Q: The target is the bacterial UPF0235 protein J7497_12175: MAHENIRGNILNVRVTPRASSNRIQVIEQPDGTQLIRVYVTVPPEDGKANDAVIKLLAKELDIAQSSLTILSGHTSRNKKIRML

The starting nanobody, numbered sequentially, is: EVQLVESGGGLVQTGDSLRLSCAASGSTFNIDITAWFRQAPGKQRELVARVNYKGSRYYADFAKVRFTISRDTAKQTVYLQMSSLRPEDTAVYYCAVNQGKTEYWGQGTQVTVSS

In silico complex, binder last:
């Protein structure tokens, strides 16, 4: 997945913790928006999933982790994440 | 602290080209993303284009064909080349950067496209 494939500056993210591998899937939705499915091997407890999601997204987008901010869904598997 | 100054705006006609500049000064180390936004009267500010420090670029759908973001690292300047301009491109154009979690914004440059 390349940076050019992700549209807009608000990412709609669905997190699956305790996955078999760390991976990202970009799903094009019928309304023209994107859903970014993020799979992380870590458990959801104590913000571990949030940290792993940010780390994996930053790596895939080739940006600093500090360039990503969780706007909503800190305790939800559905998150909105800002990237400038 | 980073200061951003946009320039290159003006009044042009439909079909013209225009190049906007965003000059960065101050403590510019570790800037990651540089982006152009625009805001037309009565509308919400919207992303036009972004580039990260490695040169990877994103364009909003309305900009994909007609606009190009580029960077001159020697001058610490980011450009927005706009071609085939239309009246709906009329807006104040802002550049923005992030340095860590801090966002810095310019004051904007007006682009007005007459029919």
């Amino acid at each position: 997945m390349a940076h050019e494939n992700i549209r807009g500056n608000i990412l709609n993210v669905r997190v699956t913790p305790r996955a078999s591998s760390n991976r990202i899937q970009v799903i094009e939705q019928p309304d023209g928006t994107q859903l970014i499915r993020v799979y992380v091997t870590v458990p959801p407890e104590d913000g571990k999933a949030n940290d792993a999601v940010i780390k994996l997204l930053a790596k895939e987008l080739d940006i600093a982790q500090s360039s990503l901010t969780i706007l909503s869904g800190h305790t939800s598997r559905n998150k909105k994440i800002r990237m400038l | 602290e980073v200061q951003l100054v946009e320039s290159g705006g003006g009044l042009v006609q439909t079909g013209d080209s225009l190049r906007l500049s965003c000059a960065a000064s101050g403590s510019t180390f570790n800037i990651d993303i540089t982006a152009w936004f625009r805001q037309a009267p009565g509308k919400q500010r919207e992303l036009v284009a972004r580039v990260n420090y490695k040169g990877s670029r994103y364009y909003a759908d309305f900009a994909k064909v007609r606009f190009t973001i580029s960077r001159d690292t020697a001058k610490q300047t980011v450009y927005l080349q706009m071609s085939s301009l239309r009246p709906e491109d009329t807006a104040v154009y802002y550049c923005a950067v992030n340095q860590g979690k801090t966002e810095y914004w310019g004051q904007g440059t007006q682009v007005t496209v007459s029919s």

A: All structures and effects on binding here are computed predictions, not measurements.

Q: In the binder, D32 touches target I63 and hydrogen-bonds to S67 and the A64 backbone, while G100 grazes target S66 and S67. What does D32N/G100S do?

A: It is expected to reduce affinity sharply, and no reliable binding mode emerges. Losing aspartate's charge may weaken its hydrogen bonds, though replacing the flexible CDR3 glycine could also matter.

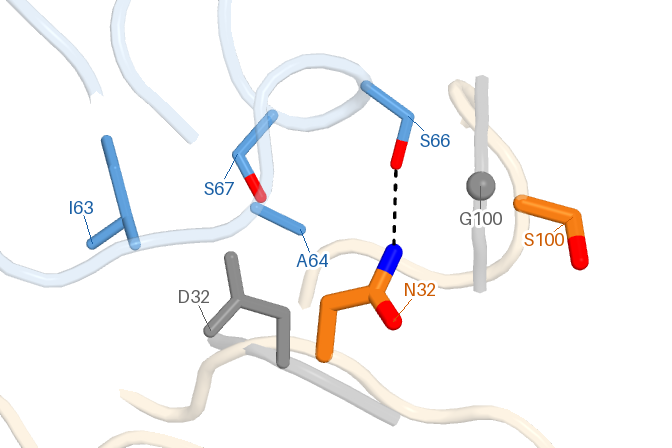
D32N/G100S beside target I63, A64, S66 and S67, with old side chains gray, new ones orange and target residues blue. Dashes in these pictures mark polar contacts in a single prediction; the text follows the consensus of the predictions, so the two can differ.

Q: What about S56Y/G100Y? Binder S56 hydrogen-bonds to target H3, and G100 sits at the interface's edge.

A: The pair is predicted to be severely damaging. The complex becomes uncertain, perhaps because two large rings replace very small residues.

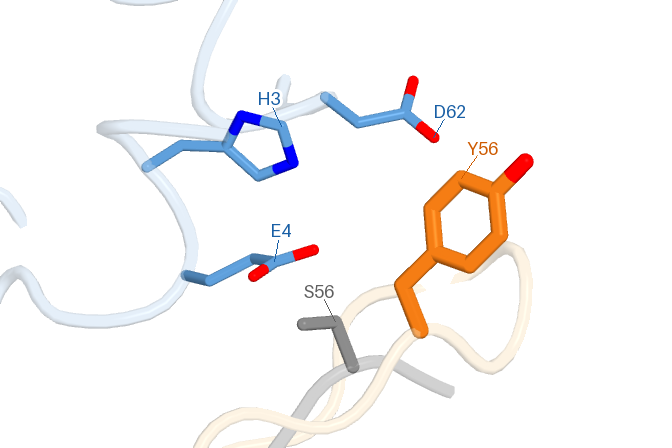
S56Y near target H3, E4 and D62.

Q: Binder I33, in CDR1, rests against target I63, M83 and L84. How does D32T/I33F fare, changing it and its hydrogen-bonding neighbor?

A: Expected affinity drops steeply, with no dependable placement. Phenylalanine may crowd that hydrophobic patch, or threonine may not reproduce aspartate's bonds.

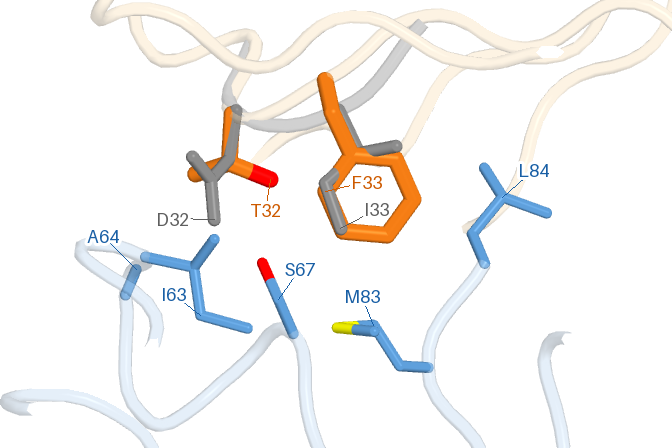
D32T/I33F overlaid on the parent's pose, with target I63, A64, S67, M83 and L84.

Q: Binder A35 just reaches target L84, and S56 contacts target H3. What comes of A35V/S56E?

A: This is predicted to be very damaging and leaves the docking unresolved. Valine may lack room, or glutamate may sit poorly near the target's acidic E4 and D62.

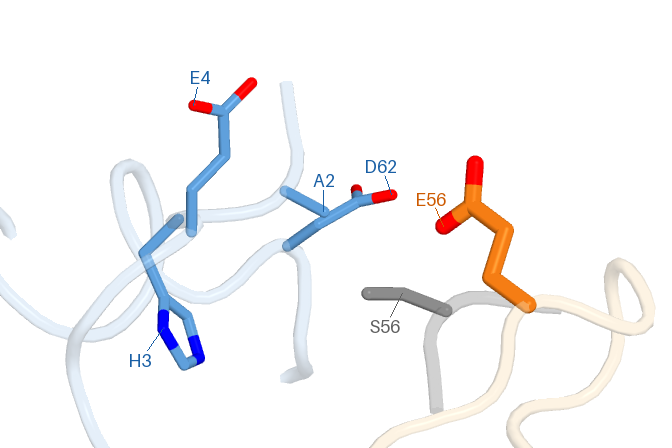
S56E with target A2, H3, E4 and D62.

Q: I33G/Y53K changes the binder's hydrophobic isoleucine and a CDR2 tyrosine that brushes target D62. What happens?

A: It is expected to reduce affinity greatly. No convincing complex forms, plausibly because glycine leaves target I63, M83 and L84 uncovered, though Y53K may contribute.

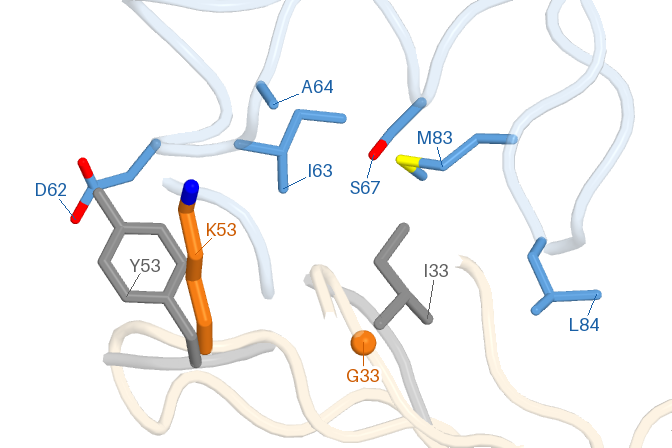
I33G/Y53K overlaid on the parent's pose, with target D62, I63, M83 and L84.

Q: And Y58F/A96Q/E103T? Binder Y58 lies along target I6, R7 and G8, hydrogen-bonding to the G8 backbone; A96 touches target L84; E103 forms a salt bridge with target R82.

A: The prediction is strongly damaging, without a trustworthy pose. A hydroxyl and a salt bridge are removed while polar bulk arrives near target L84, so the cause cannot be singled out.

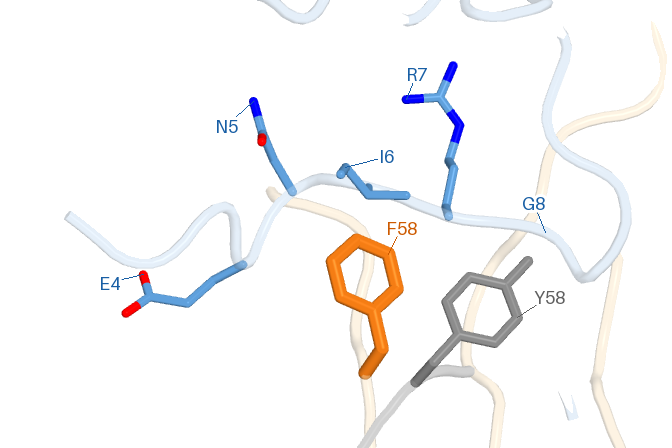
Y58F beside target I6, R7 and G8.

Q: Binder R50 touches target H3 and hydrogen-bonds to the G8 and L84 backbones. Y53 and K101 only skim target D62 and S66, respectively. What does R50H/Y53S/K101V give?

A: A large loss of affinity is expected, and the binder finds no clear position. Histidine is probably too short to bridge both ends of the target chain as arginine does, although two other mutations accompany it.

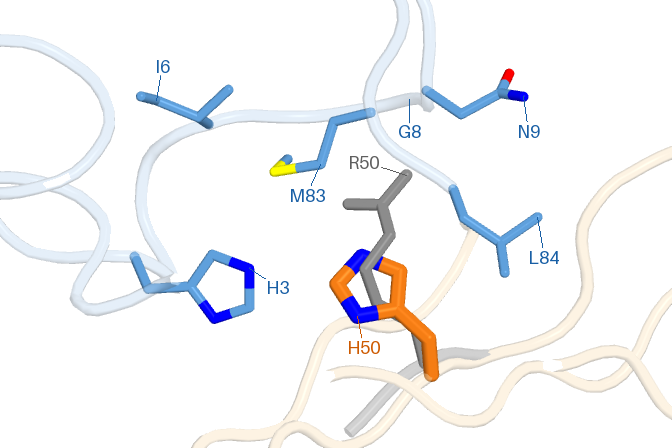
R50H overlaid on the parent's pose, with target H3, G8 and L84.

Q: In CDR2, N52 hydrogen-bonds to the target's D62 backbone, and Y58 covers target I6 to G8. How about N52K/Y58M?

A: It is expected to enhance affinity and becomes the parent. K52 hydrogen-bonds to the target's L61 backbone and leans on I63, while M58 touches target E4. Binder R50 gains a bond to the target's I6 backbone, and binder L47 and W105 reach target R7 and L84. Some contacts go, including binder S56's bond to target H3 and I33's contact with target M83. Lysine's longer reach may help, but neither mutation is tested alone.

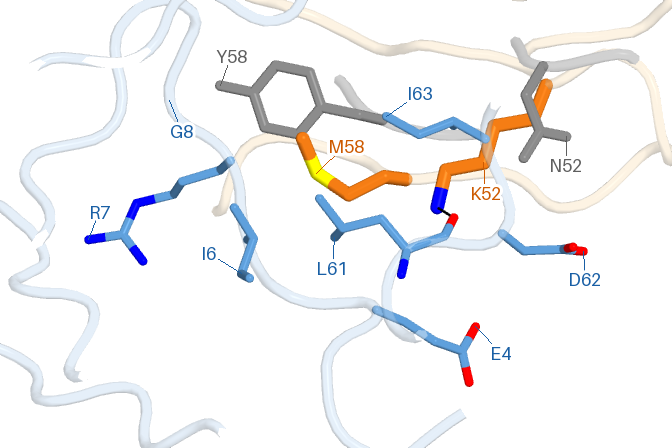
N52K/Y58M with target E4, I6, G8, L61, D62 and I63.

Q: Binder D32 keeps its bonds, I33 touches target I63 and L84, and R50 holds the target's I6, G8 and L84 backbones. What follows from D32E/I33V/R50T?

A: This mutant is predicted to be highly damaging, with no settled arrangement. The first two changes are conservative but alter reach, and threonine could hardly span arginine's partners.

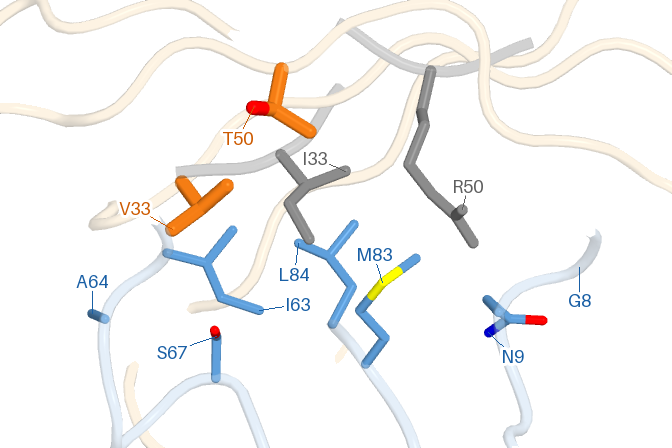
I33V/R50T near target G8, I63, M83 and L84.

Q: Binder S56 now has no consistent target contact, and M58 touches target E4. What does S56V/M58H do?

A: It is expected to reduce affinity drastically, leaving the binding mode undefined. The parent's sparse contacts here don't explain so large an effect.

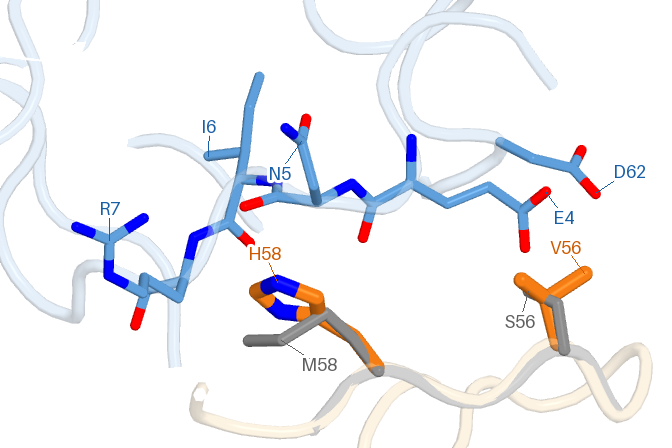
S56V/M58H overlaid on the parent's pose, with target E4, N5, I6 and R7.

Q: Binder R57 makes no lasting target contact, while K101 in CDR3 now hydrogen-bonds to the target's L68 backbone. How does R57Q/K101V compare?

A: It is predicted to be damaging. Q57 stays out of contact, and V101 touches target S66 and bonds through its backbone to target R82. The bond to target L68 disappears, as does binder R50's bond to target G8. Those losses may outweigh the new contacts.

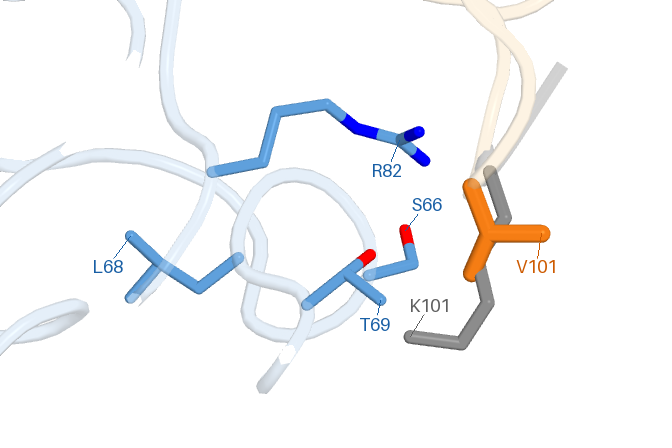
K101V with target S66, L68, T69 and R82.

Q: Binder K52 contacts target L61 and I63, S56 is free, and M58 meets target E4. What about K52F/S56V/M58H?

A: It is expected to enhance affinity greatly and is the new parent. F52 nestles against target I63 and M83, V56 grazes target H3, and H58 hydrogen-bonds to the target's E4 backbone while lying along N5 and I6. Binder I33 regains target M83 and A35 settles against target L84, though K101 loses its bond to target L68.

Since S56V/M58H alone loses heavily, K52F makes the difference in this background, probably by covering the hydrophobic patch with its ring. What the other two add is unclear.

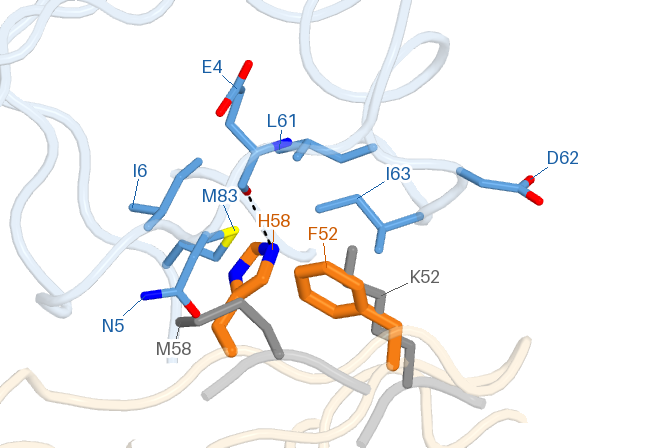
K52F/M58H with target E4, N5, I6, I63 and M83.

Q: Binder I33 again meets target I63, M83 and L84, and N98 hydrogen-bonds to target S67. What is predicted for I33L/N98M?

A: It should be severely damaging, as no credible pose remains. Methionine cannot replace asparagine's hydrogen bond, and leucine's different branching may fit the patch poorly.

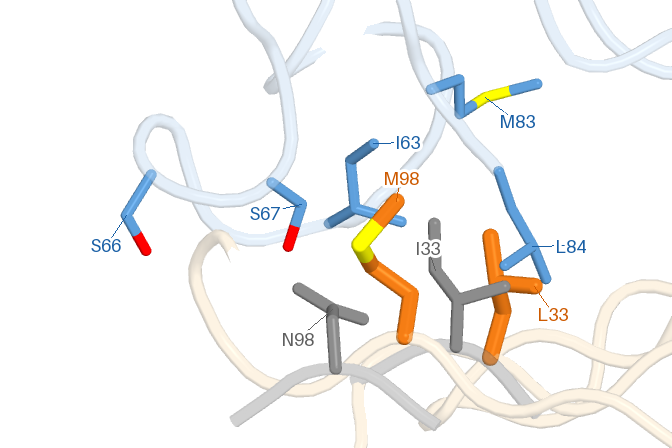
I33L/N98M with target I63, S67, M83 and L84.

Q: F52G/E103L alters the binder's ring against target I63 and M83, and the glutamate that pairs with target R82 and touches L84. What results?

A: Expected affinity falls dramatically, and the docking is indeterminate. Losing the ring's packing, the salt bridge or both could account for it.

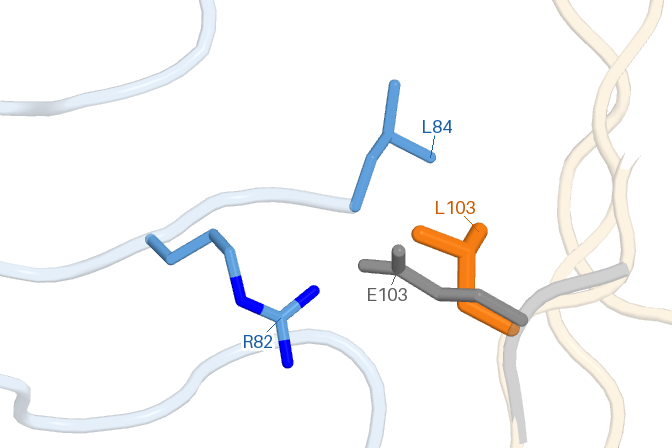
E103L beside target R82 and L84.

Q: Binder D32 still bonds to target A64 and S67, and K101 rests on target S66. How does D32Y/K101T do?

A: It is predicted to be very damaging, with no stable placement. Tyrosine may be too bulky for aspartate's site, while threonine removes lysine's length and charge.

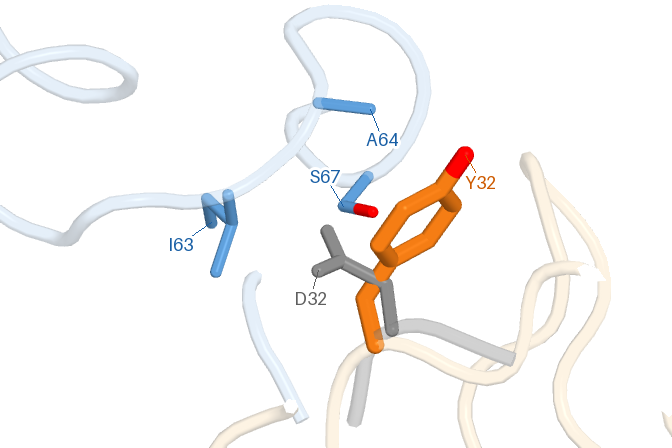
D32Y with target I63, A64 and S67.

Q: And I33V/Y59R/V97P? Binder I33 sits on the hydrophobic patch, Y59's backbone bonds to target N5, and V97 lightly touches target L84.

A: The trio is expected to reduce affinity substantially and yields no reliable complex. Proline may distort the base of CDR3 and valine may underfill the patch; the contacts say little about Y59R.

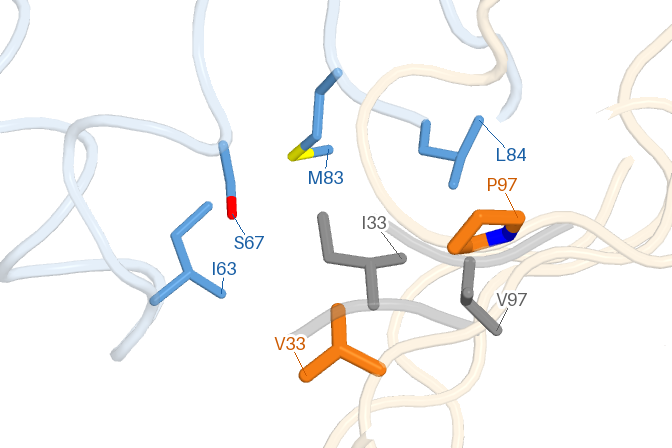
I33V/V97P overlaid on the parent's pose, with target I63, S67, M83 and L84.

Q: Binder F29 in CDR1 has no persistent target contact, and K101 touches target S66. What does F29S/K101R do?

A: It is predicted to be advantageous and is carried forward. S29 stays off the target, while R101 keeps target S66 and restores the hydrogen bond to the L68 backbone. Arginine's reach is a plausible reason, though an indirect effect of F29S is possible.

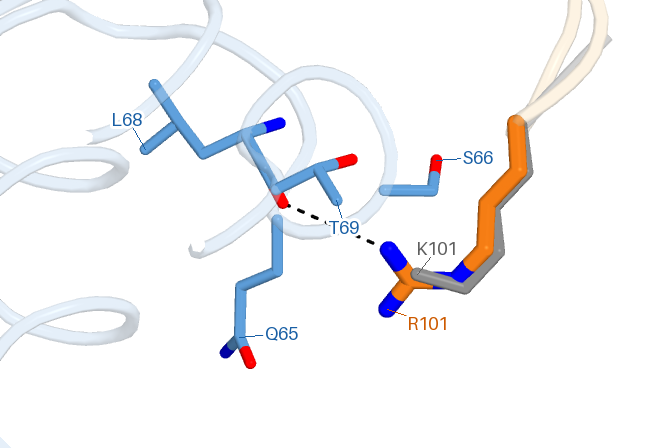
K101R with target Q65, S66, L68 and T69.

Q: Which design comes out best overall?

A: That mutant, F29S/N52F/S56V/Y58H/K101R relative to the start, has a confidently modelled interface and far better expected affinity.

Its sequence is: EVQLVESGGGLVQTGDSLRLSCAASGSTSNIDITAWFRQAPGKQRELVARVFYKGVRHYADFAKVRFTISRDTAKQTVYLQMSSLRPEDTAVYYCAVNQGRTEYWGQGTQVTVSS

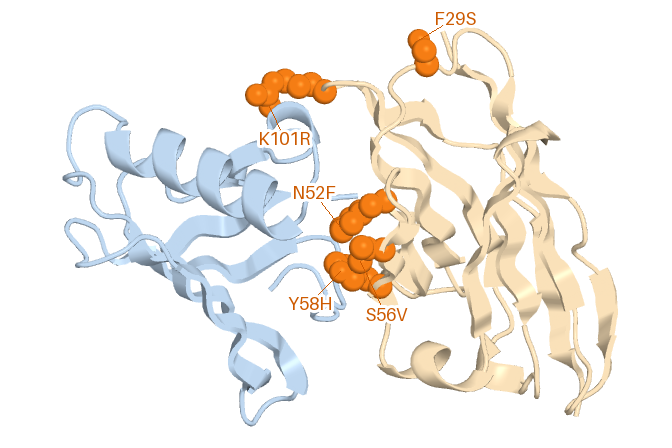
The final complex, with the target pale blue, the binder pale orange and side chains differing from the start as orange spheres.

Q: What does this target want from a binder?

A: The predictions favor hydrophobic cover for target L61, I63, M83 and L84. The binder supplies it with an aromatic ring at 52 and isoleucine at 33, while F37 and the small A35 and A96 surround target L84.

Around that patch, they favor hydrogen bonds, many to the target's backbone. Binder R50 reaches target I6, G8, M83 and L84; D32 holds target A64 and S67; N98 also bonds to target S67; and a long, basic residue at 101 reaches target L68. Histidine at 58 suits target E4 to I6 when F52 is present. Binder K54, D61 and E103 supply opposite charges for target D62, R7 and R82, respectively.

The predictions argue against replacing binder D32, I33, R50 or E103, shortening residue 101, or pairing V56 and H58 with K52. Every such mutant fares worse, but each carries several mutations, so the case against any single one remains an inference.